# Designing a minibinder against a Mesorhizobium DNA-binding domain-containing protein

The target is a DNA-binding domain-containing protein from Mesorhizobium, or possibly one domain of it.

Target sequence: MSESEIWMKNRSRQTPDPTIATEVPWADHLTAYDNKHLMMYLKLIDACADSASEEEMAQDILGIDTVKEPFRAREALRSHLERVRWFMNKGYKELFST

The site is largely helical and hydrophobic, with some polar side chains and adjoining loop residues. The binder has 88 residues.

Starting design: MSESLEKIKEILKFFDSEDFKKNLPEYAKEIISYGSELKEEVKKGASEEEEIILKRLELVLKIIEFKVKNDPDLSSLREALKDFLKEV

Modelled complex:
Amino acid sequence: MSESEIWMKNRSRQTPDPTIATEVPWADHLTAYDNKHLMMYLKLIDACADSASEEEMAQDILGIDTVKEPFRAREALRSHLERVRWFMNKGYKELFST
Amino acid sequence: MSESLEKIKEILKFFDSEDFKKNLPEYAKEIISYGSELKEEVKKGASEEEEIILKRLELVLKIIEFKVKNDPDLSSLREALKDFLKEV
């Protein structure tokens, strides 16, 4: 592993929010991850309504540096948008569950 | 009474309002039916974290707002949502 690859890995470690999953934990009910990230789902819906780019959503909402971690940013965004789609189509009734 | 609990009650009261109910699509009627169960929990005062409940209800409102935005026949529901969200 080259020094530049090590340097790049160290820079990406300096900015992360460790609570953001690359793959959203999935169940057909609310998860602990969901309850911690409800505001993030809200922001993703707003961003889609405003036709935000995928880069903007990954950087501004998920907090993932799309230059340093382009594959993680893309995968995490895909996963979170899939979860949002589930809330919008079926999962909204689970938001009333206690 | 906490600020979160007051906001929860305002959202649930909006779900009962005639402005919200009179042009409801089927998905919104379904959402309201589940909200009835939450109203009973709020009346009892035995609920889990109020802030989590409030964030869930805000997400429900956002989902409804998004769905209504894409339906040309629901302009009065869109306006009622806008008016309510300005108050909150």

Binder helix 3 lies across target L38, L42, I45, D46, M88 and L95, while helices 1 and 2 meet the region around target Y92 and F96. All structures and binding effects here are computed, and none has been tested experimentally.

## Round 1: R56H

Binder R56, in helix 3, rests against target L30 and L95 and hydrogen-bonds to N35 and the S97 backbone. The R56H variant is predicted to bind far more weakly than the starting design. No reliable pose emerges; histidine may be too short to span these partners.

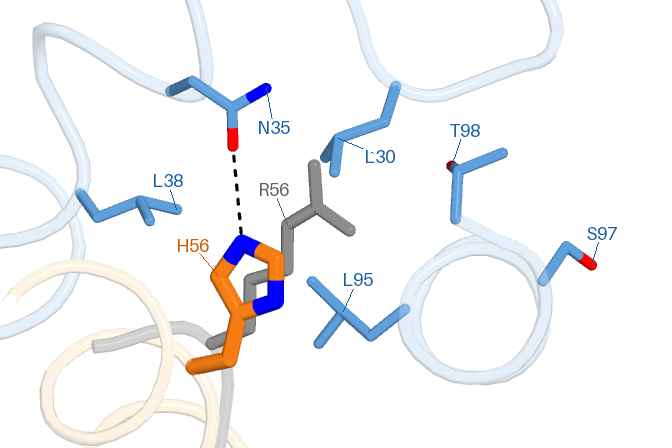
R56H near target L30, N35 and L95, with the old side chain gray, the new one orange and target residues blue. Dashes in these pictures mark polar contacts in a single prediction; the text follows the consensus of the predictions, so the two can differ.

## Round 2: R56T

A small, branched threonine replaces the same arginine, which bridges target N35 and S97. Predicted verdict: a large loss. The binder cannot be placed confidently, suggesting that a hydroxyl does not make up for lost length and charge.

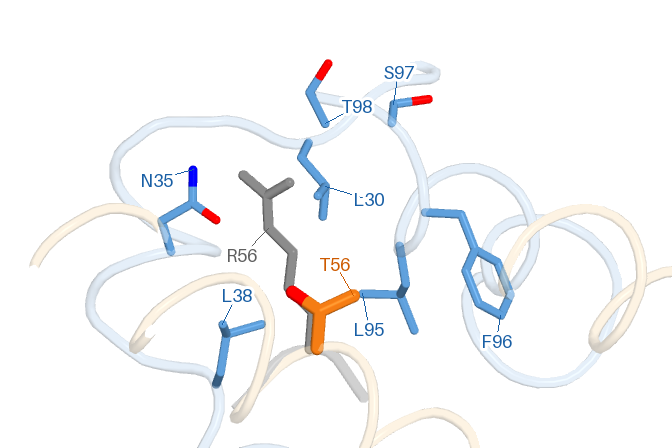
R56T laid onto the earlier pose, near target N35, L95 and S97.

## Round 3: I31R, R56L, I63K

Position 56 changes along with binder I31, which touches target Y92 and F96, and binder I63, which touches target F87 and M88. The predicted outcome against the starting design is a large loss. The pose is unresolved. Charges on hydrophobic surfaces could hurt, as could losing arginine, and the effects cannot be separated.

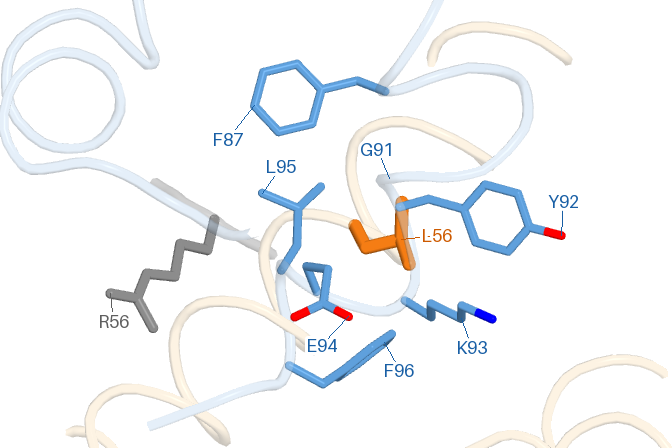
R56L laid onto the earlier pose, with target F87, Y92, L95 and F96.

## Round 4: L57Q, L59K, K67E

Binder L57 touches target F96, binder L59 sits among target Y41, L42 and L95, and binder K67 hydrogen-bonds to the target M88 backbone. This variant is expected to bind far more weakly than the starting design. It has no dependable pose. Burying lysine at 59 is one plausible cost.

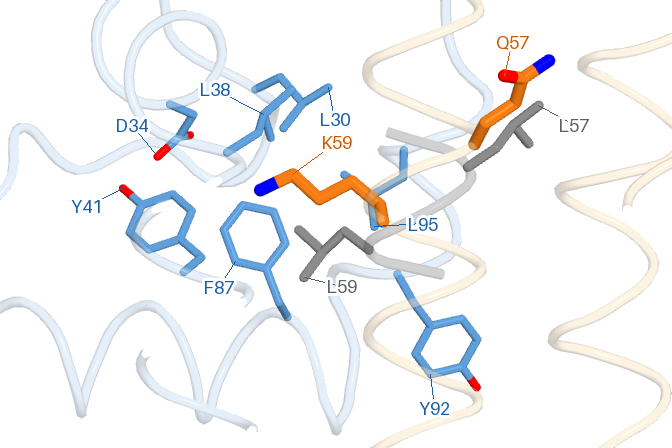
L59K and L57Q laid onto the earlier pose, near target Y41, F87 and L95.

## Round 5: L12N

Binder L12, in helix 1, has no steady contact with the target. Predicted verdict on L12N: a gain, making this the best design so far.

N12 has no steady contact either, but the pose shifts. Binder F15 moves from target F96 to Y92, binder K55 gains target M39, and binder E30 and I31 leave target Y92. The benefit is presumably indirect.

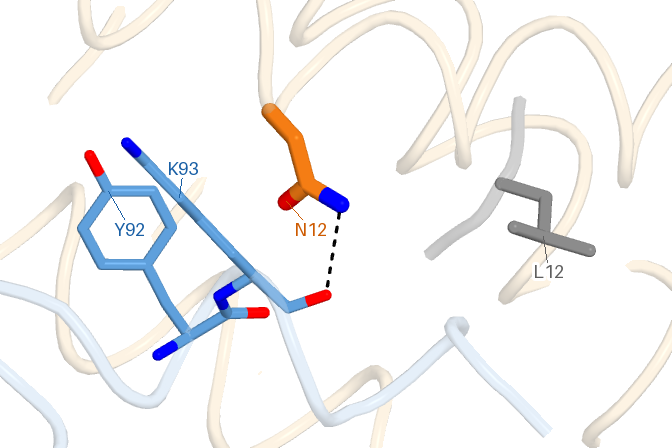
L12N with target Y92 and K93, the old binder laid onto the new pose.

## Round 6: K55Y

Binder K55, in helix 3, lies against target L38 and M39. Compared with the best design so far, the modelled outcome for K55Y is a loss.

Tyrosine keeps both partners and adds target R11. As the pose shifts, binder E58 forms a salt bridge with that arginine and binder V42 reaches target W7, but binder F66 leaves target I45 and A49. The lost packing may outweigh the additions.

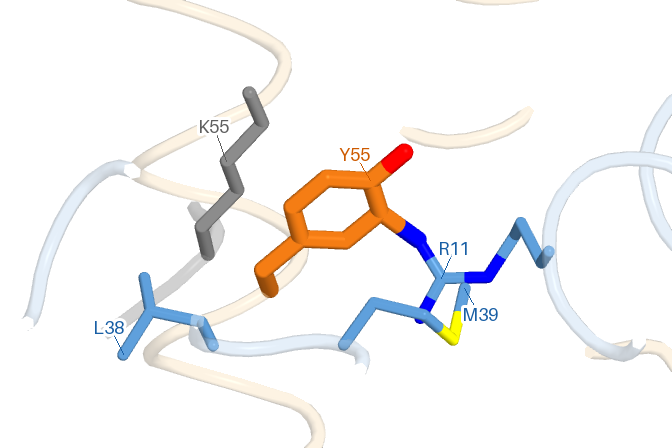
K55Y beside target R11, L38 and M39.

## Round 7: R56G

Binder R56 now touches target L30, L38 and L95 and hydrogen-bonds to N35. The R56G variant is predicted to be a far weaker binder than the best design so far. No convincing pose remains. Glycine removes the side chain and may also loosen the helix.

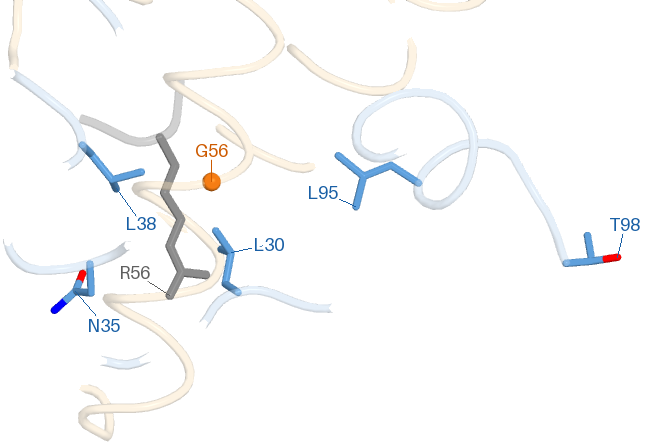
R56G near target L30, N35, L38 and L95.

## Round 8: K55M, E58M, K62Y

Binder K55 contacts target L38 and M39, and binder E58 grazes target M39 and L42. Binder K62 lies across target L42 and I45, forming a salt bridge with D46. Computed verdict: a large loss. The placement is uncertain; removing the salt bridge is a possible cause, though not isolated here.

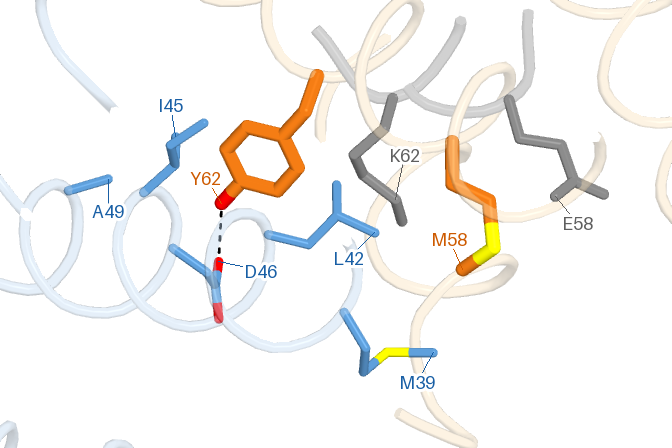
K62Y and E58M near target M39, L42, I45 and D46.

## Round 9: N12Q, K62E, F66L

Binder N12 has no steady partner, binder K62 pairs with target D46, and binder F66 covers target I45, A49 and M88. The predicted outcome against the best design so far is a large loss. No trustworthy pose results. Glutamate may repel target D46, although the other substitutions could contribute.

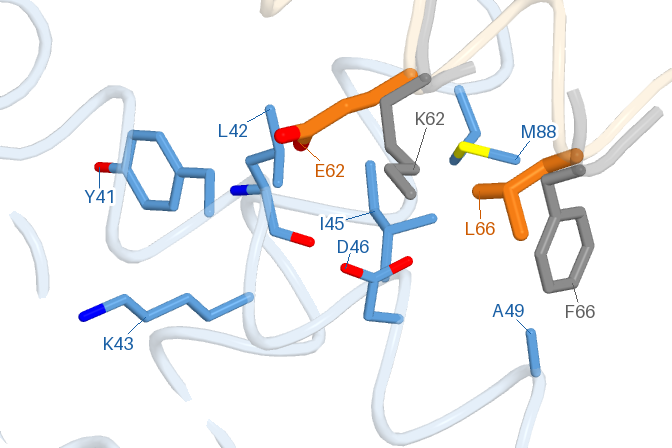
K62E and F66L laid onto the earlier pose, near target I45, D46 and M88.

## Round 10: F66Y

This substitution adds a hydroxyl to the helix 3 ring covering target I45, A49 and M88. The variant is predicted to bind about as well as the best design so far, and is not kept.

Tyrosine retains those partners, which may explain the tolerance. A shift also brings binder D16 to target K93 and binder L57 to target F96.

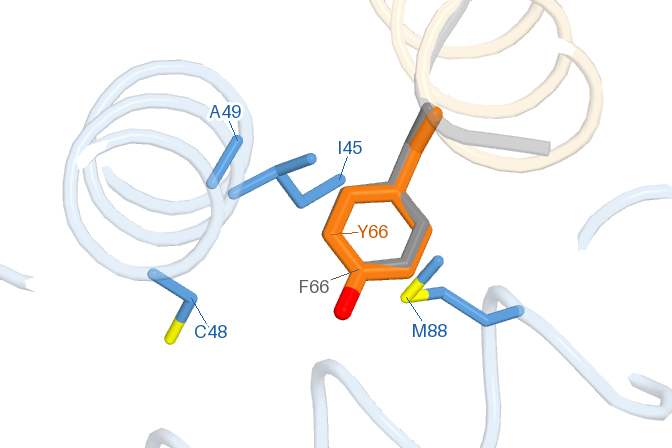
F66Y beside target I45, A49 and M88.

## Round 11: F66M

Flexible methionine replaces the same ring over target I45, A49 and M88. Predicted verdict: neutral, so F66 stays.

Methionine loses target A49, while a shift brings binder N12 to target F96 and binder I63 and K67 to target Y92. An aromatic ring seems dispensable here.

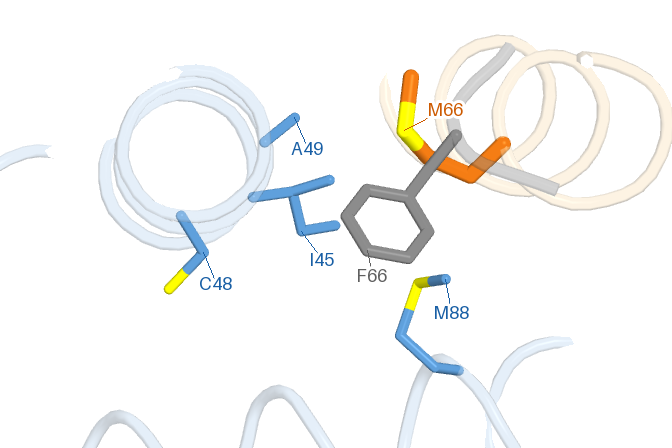
F66M beside target I45, A49 and M88.

## Round 12: R56K

Lysine replaces the arginine that contacts target L30, N35, L38 and L95. Relative to the best design so far, the computed outcome is a loss.

K56 gives up target L30 and N35, touches L38, L95 and F96, and hydrogen-bonds to the L95 backbone. The shifted pose adds contacts elsewhere but separates binder F66 from target I45. A long, positive side chain appears to preserve docking, even with different partners.

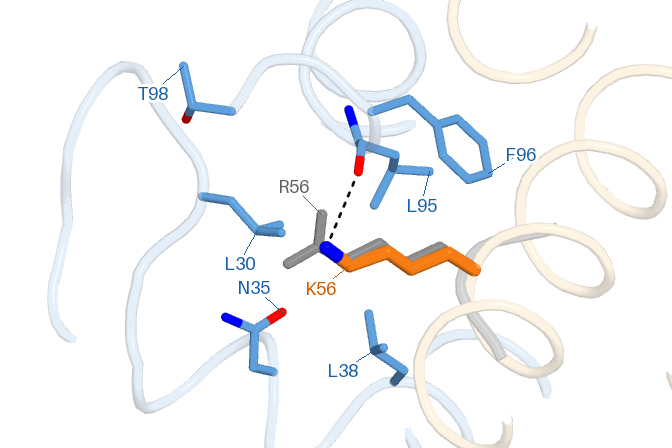
R56K among target L30, N35, L38, L95 and F96.

## Round 13: L57R

Binder L57, in helix 3, currently has no persistent target contact. The L57R variant is expected to bind far more weakly than the best design so far.

Arginine hydrogen-bonds to the target L95 backbone, and binder I63 gains target Y92 as the pose shifts. These contacts do not explain the loss; the charge may disturb the binder's own packing.

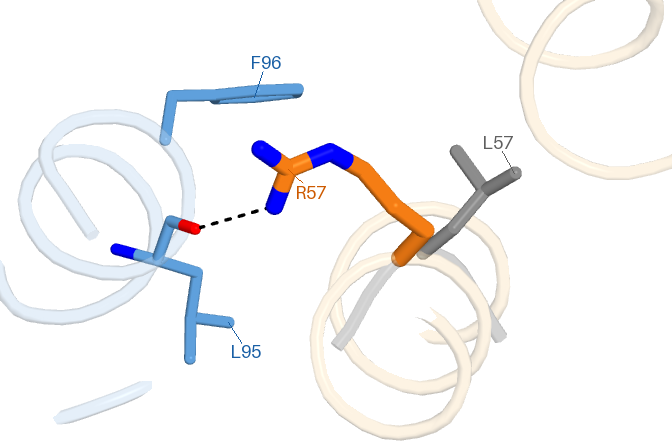
L57R near target L95 and F96.

## Round 14: F15L, D16N, R56K

In helix 1, binder F15 touches target Y92, while binder D16 has no steady partner. Binder R56 contacts target L30, N35, L38 and L95. Predicted verdict: a gain, and all three substitutions carry forward.

Binder L15 touches target Y92 and F96. Binder N16 and K56 hydrogen-bond to the backbones of target K93 and L95, respectively. In the shifted pose, target F96 also gains binder I11, N12, K56 and L57 while losing V60. Since R56K alone is unfavorable, the helix 1 changes apparently compensate for it or complement it, perhaps by enclosing that ring.

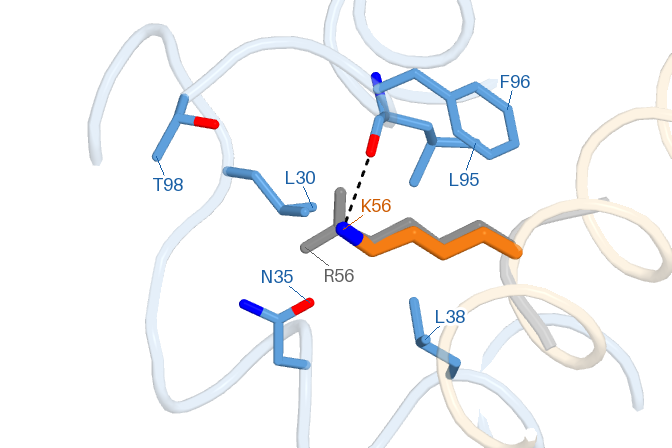
R56K near target L38, L95 and F96.

## Round 15: N12E

Binder N12 now rests on target F96. The predicted outcome for N12E, against the best design so far, is a large loss.

Glutamate still touches target F96, while binder F66 loses target A49. A negative charge beside the hydrophobic ring is probably costlier than a neutral amide.

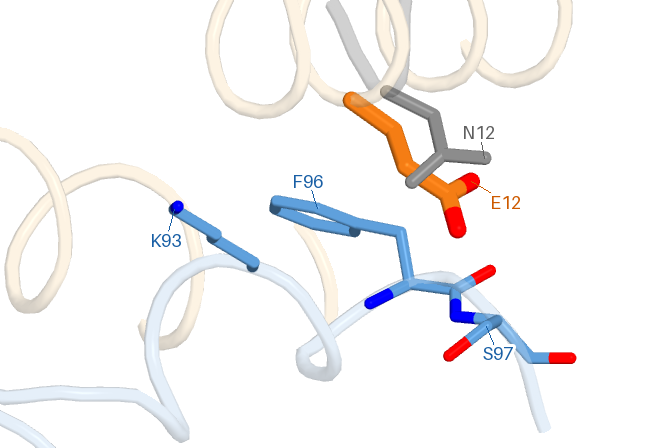
N12E near target K93, F96 and S97.

## Round 16: L59V, K62W, V88L

Binder L59 nestles among target Y41, L42, F87 and L95, and binder K62 pairs with target D46. The binder's terminal V88 has no steady partner. This variant is predicted to bind far more weakly than the best design so far. Its pose is unresolved. Valine may underfill the pocket and tryptophan cannot form the salt bridge, but neither is tested alone.

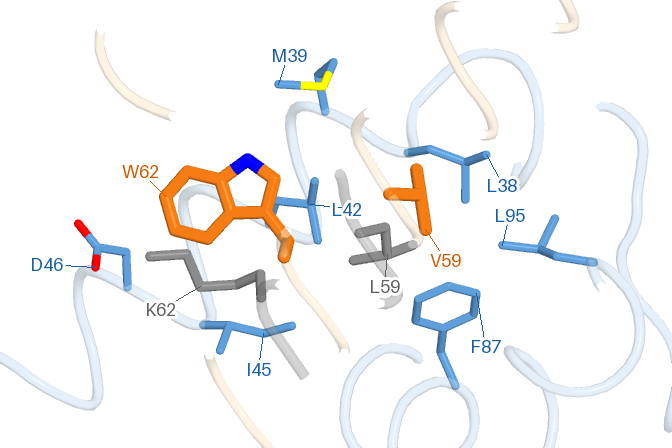
L59V and K62W near target L42, D46, F87 and L95.

## Round 17: L57I

Binder L57 lies against target F96. Computed verdict on L57I: a gain, and it is kept.

Isoleucine holds that contact, and binder V60 returns to the same ring. Moving the branch closer to the backbone may improve the fit while keeping the position hydrophobic.

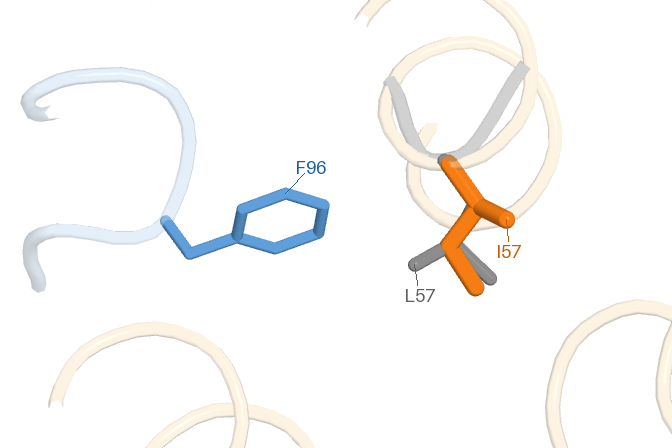
L57I beside target F96, the old binder laid onto the new pose.

## Round 18: S17A, V42F, E58L

Binder S17, in a loop, and V42, in helix 2, lack steady partners; binder E58 brushes target M39 and L42. The predicted outcome is a wash, leaving the best design so far unchanged.

Binder F42 reaches target W7 and binder L58 meets target M39, contacts that may be too peripheral to matter.

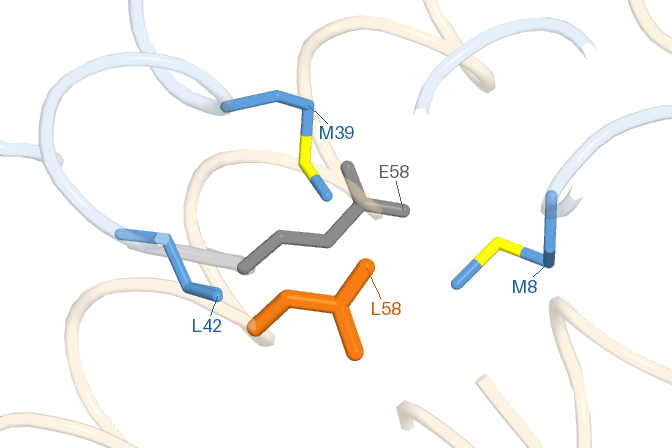
E58L near target M8, M39 and L42.

## Round 19: E58L

Binder E58, at the edge of target M39 and L42, now changes alone. The E58L variant is predicted to bind much like the best design so far, and is not kept.

Leucine again meets target M39, while binder F66 loses target A49. Extra hydrophobic surface here seems to offer little.

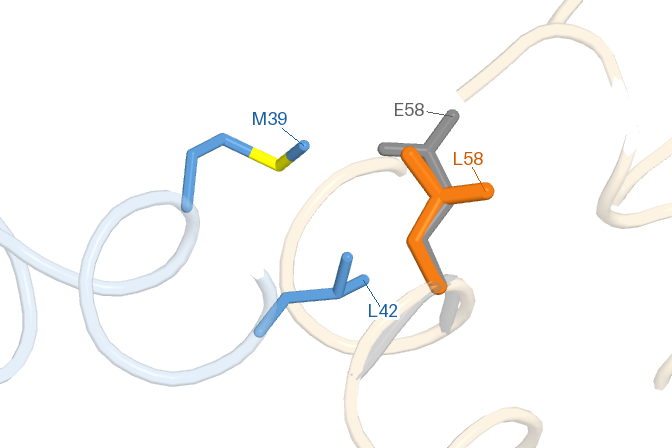
E58L beside target M39 and L42.

## The best design

The round 17 design is best overall, carrying L12N, F15L, D16N, R56K and L57I. It is predicted to bind far better than the starting design, with a confidently modelled interface.

Final design: MSESLEKIKEINKFLNSEDFKKNLPEYAKEIISYGSELKEEVKKGASEEEEIILKKIELVLKIIEFKVKNDPDLSSLREALKDFLKEV

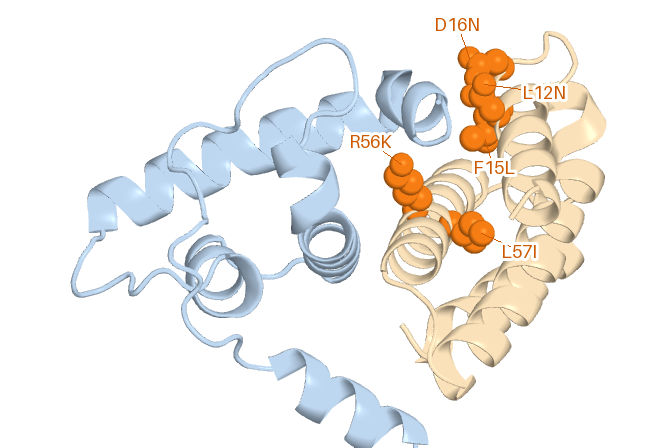
The final complex, with the target pale blue, the binder pale orange and side chains changed from the start as orange spheres.

## What this target wants

The predictions favor a hydrophobic face on binder helix 3, with L59, V60 and I63 covering the target surface formed by Y41, L42, I45, F87, M88, Y92 and L95. Binder position 66 accepts phenylalanine, tyrosine or methionine. Binder K62 pairs with target D46, and binder K67 bonds to the target M88 backbone. Positions 59, 62, 63 and 67 change only in combinations, so their individual importance is inferred.

They also favor surrounding target F96 with uncharged binder residues: I8, I11, N12, L15, I57 and V60. Binder position 56 suits a long, positive side chain, either arginine or, alongside L15 and N16, lysine.

The predictions argue against short side chains at binder position 56, glutamate at 12, arginine at 57 and tyrosine at 55. Added packing on target W7 or M39 from binder positions 42 and 58 brings no clear predicted benefit.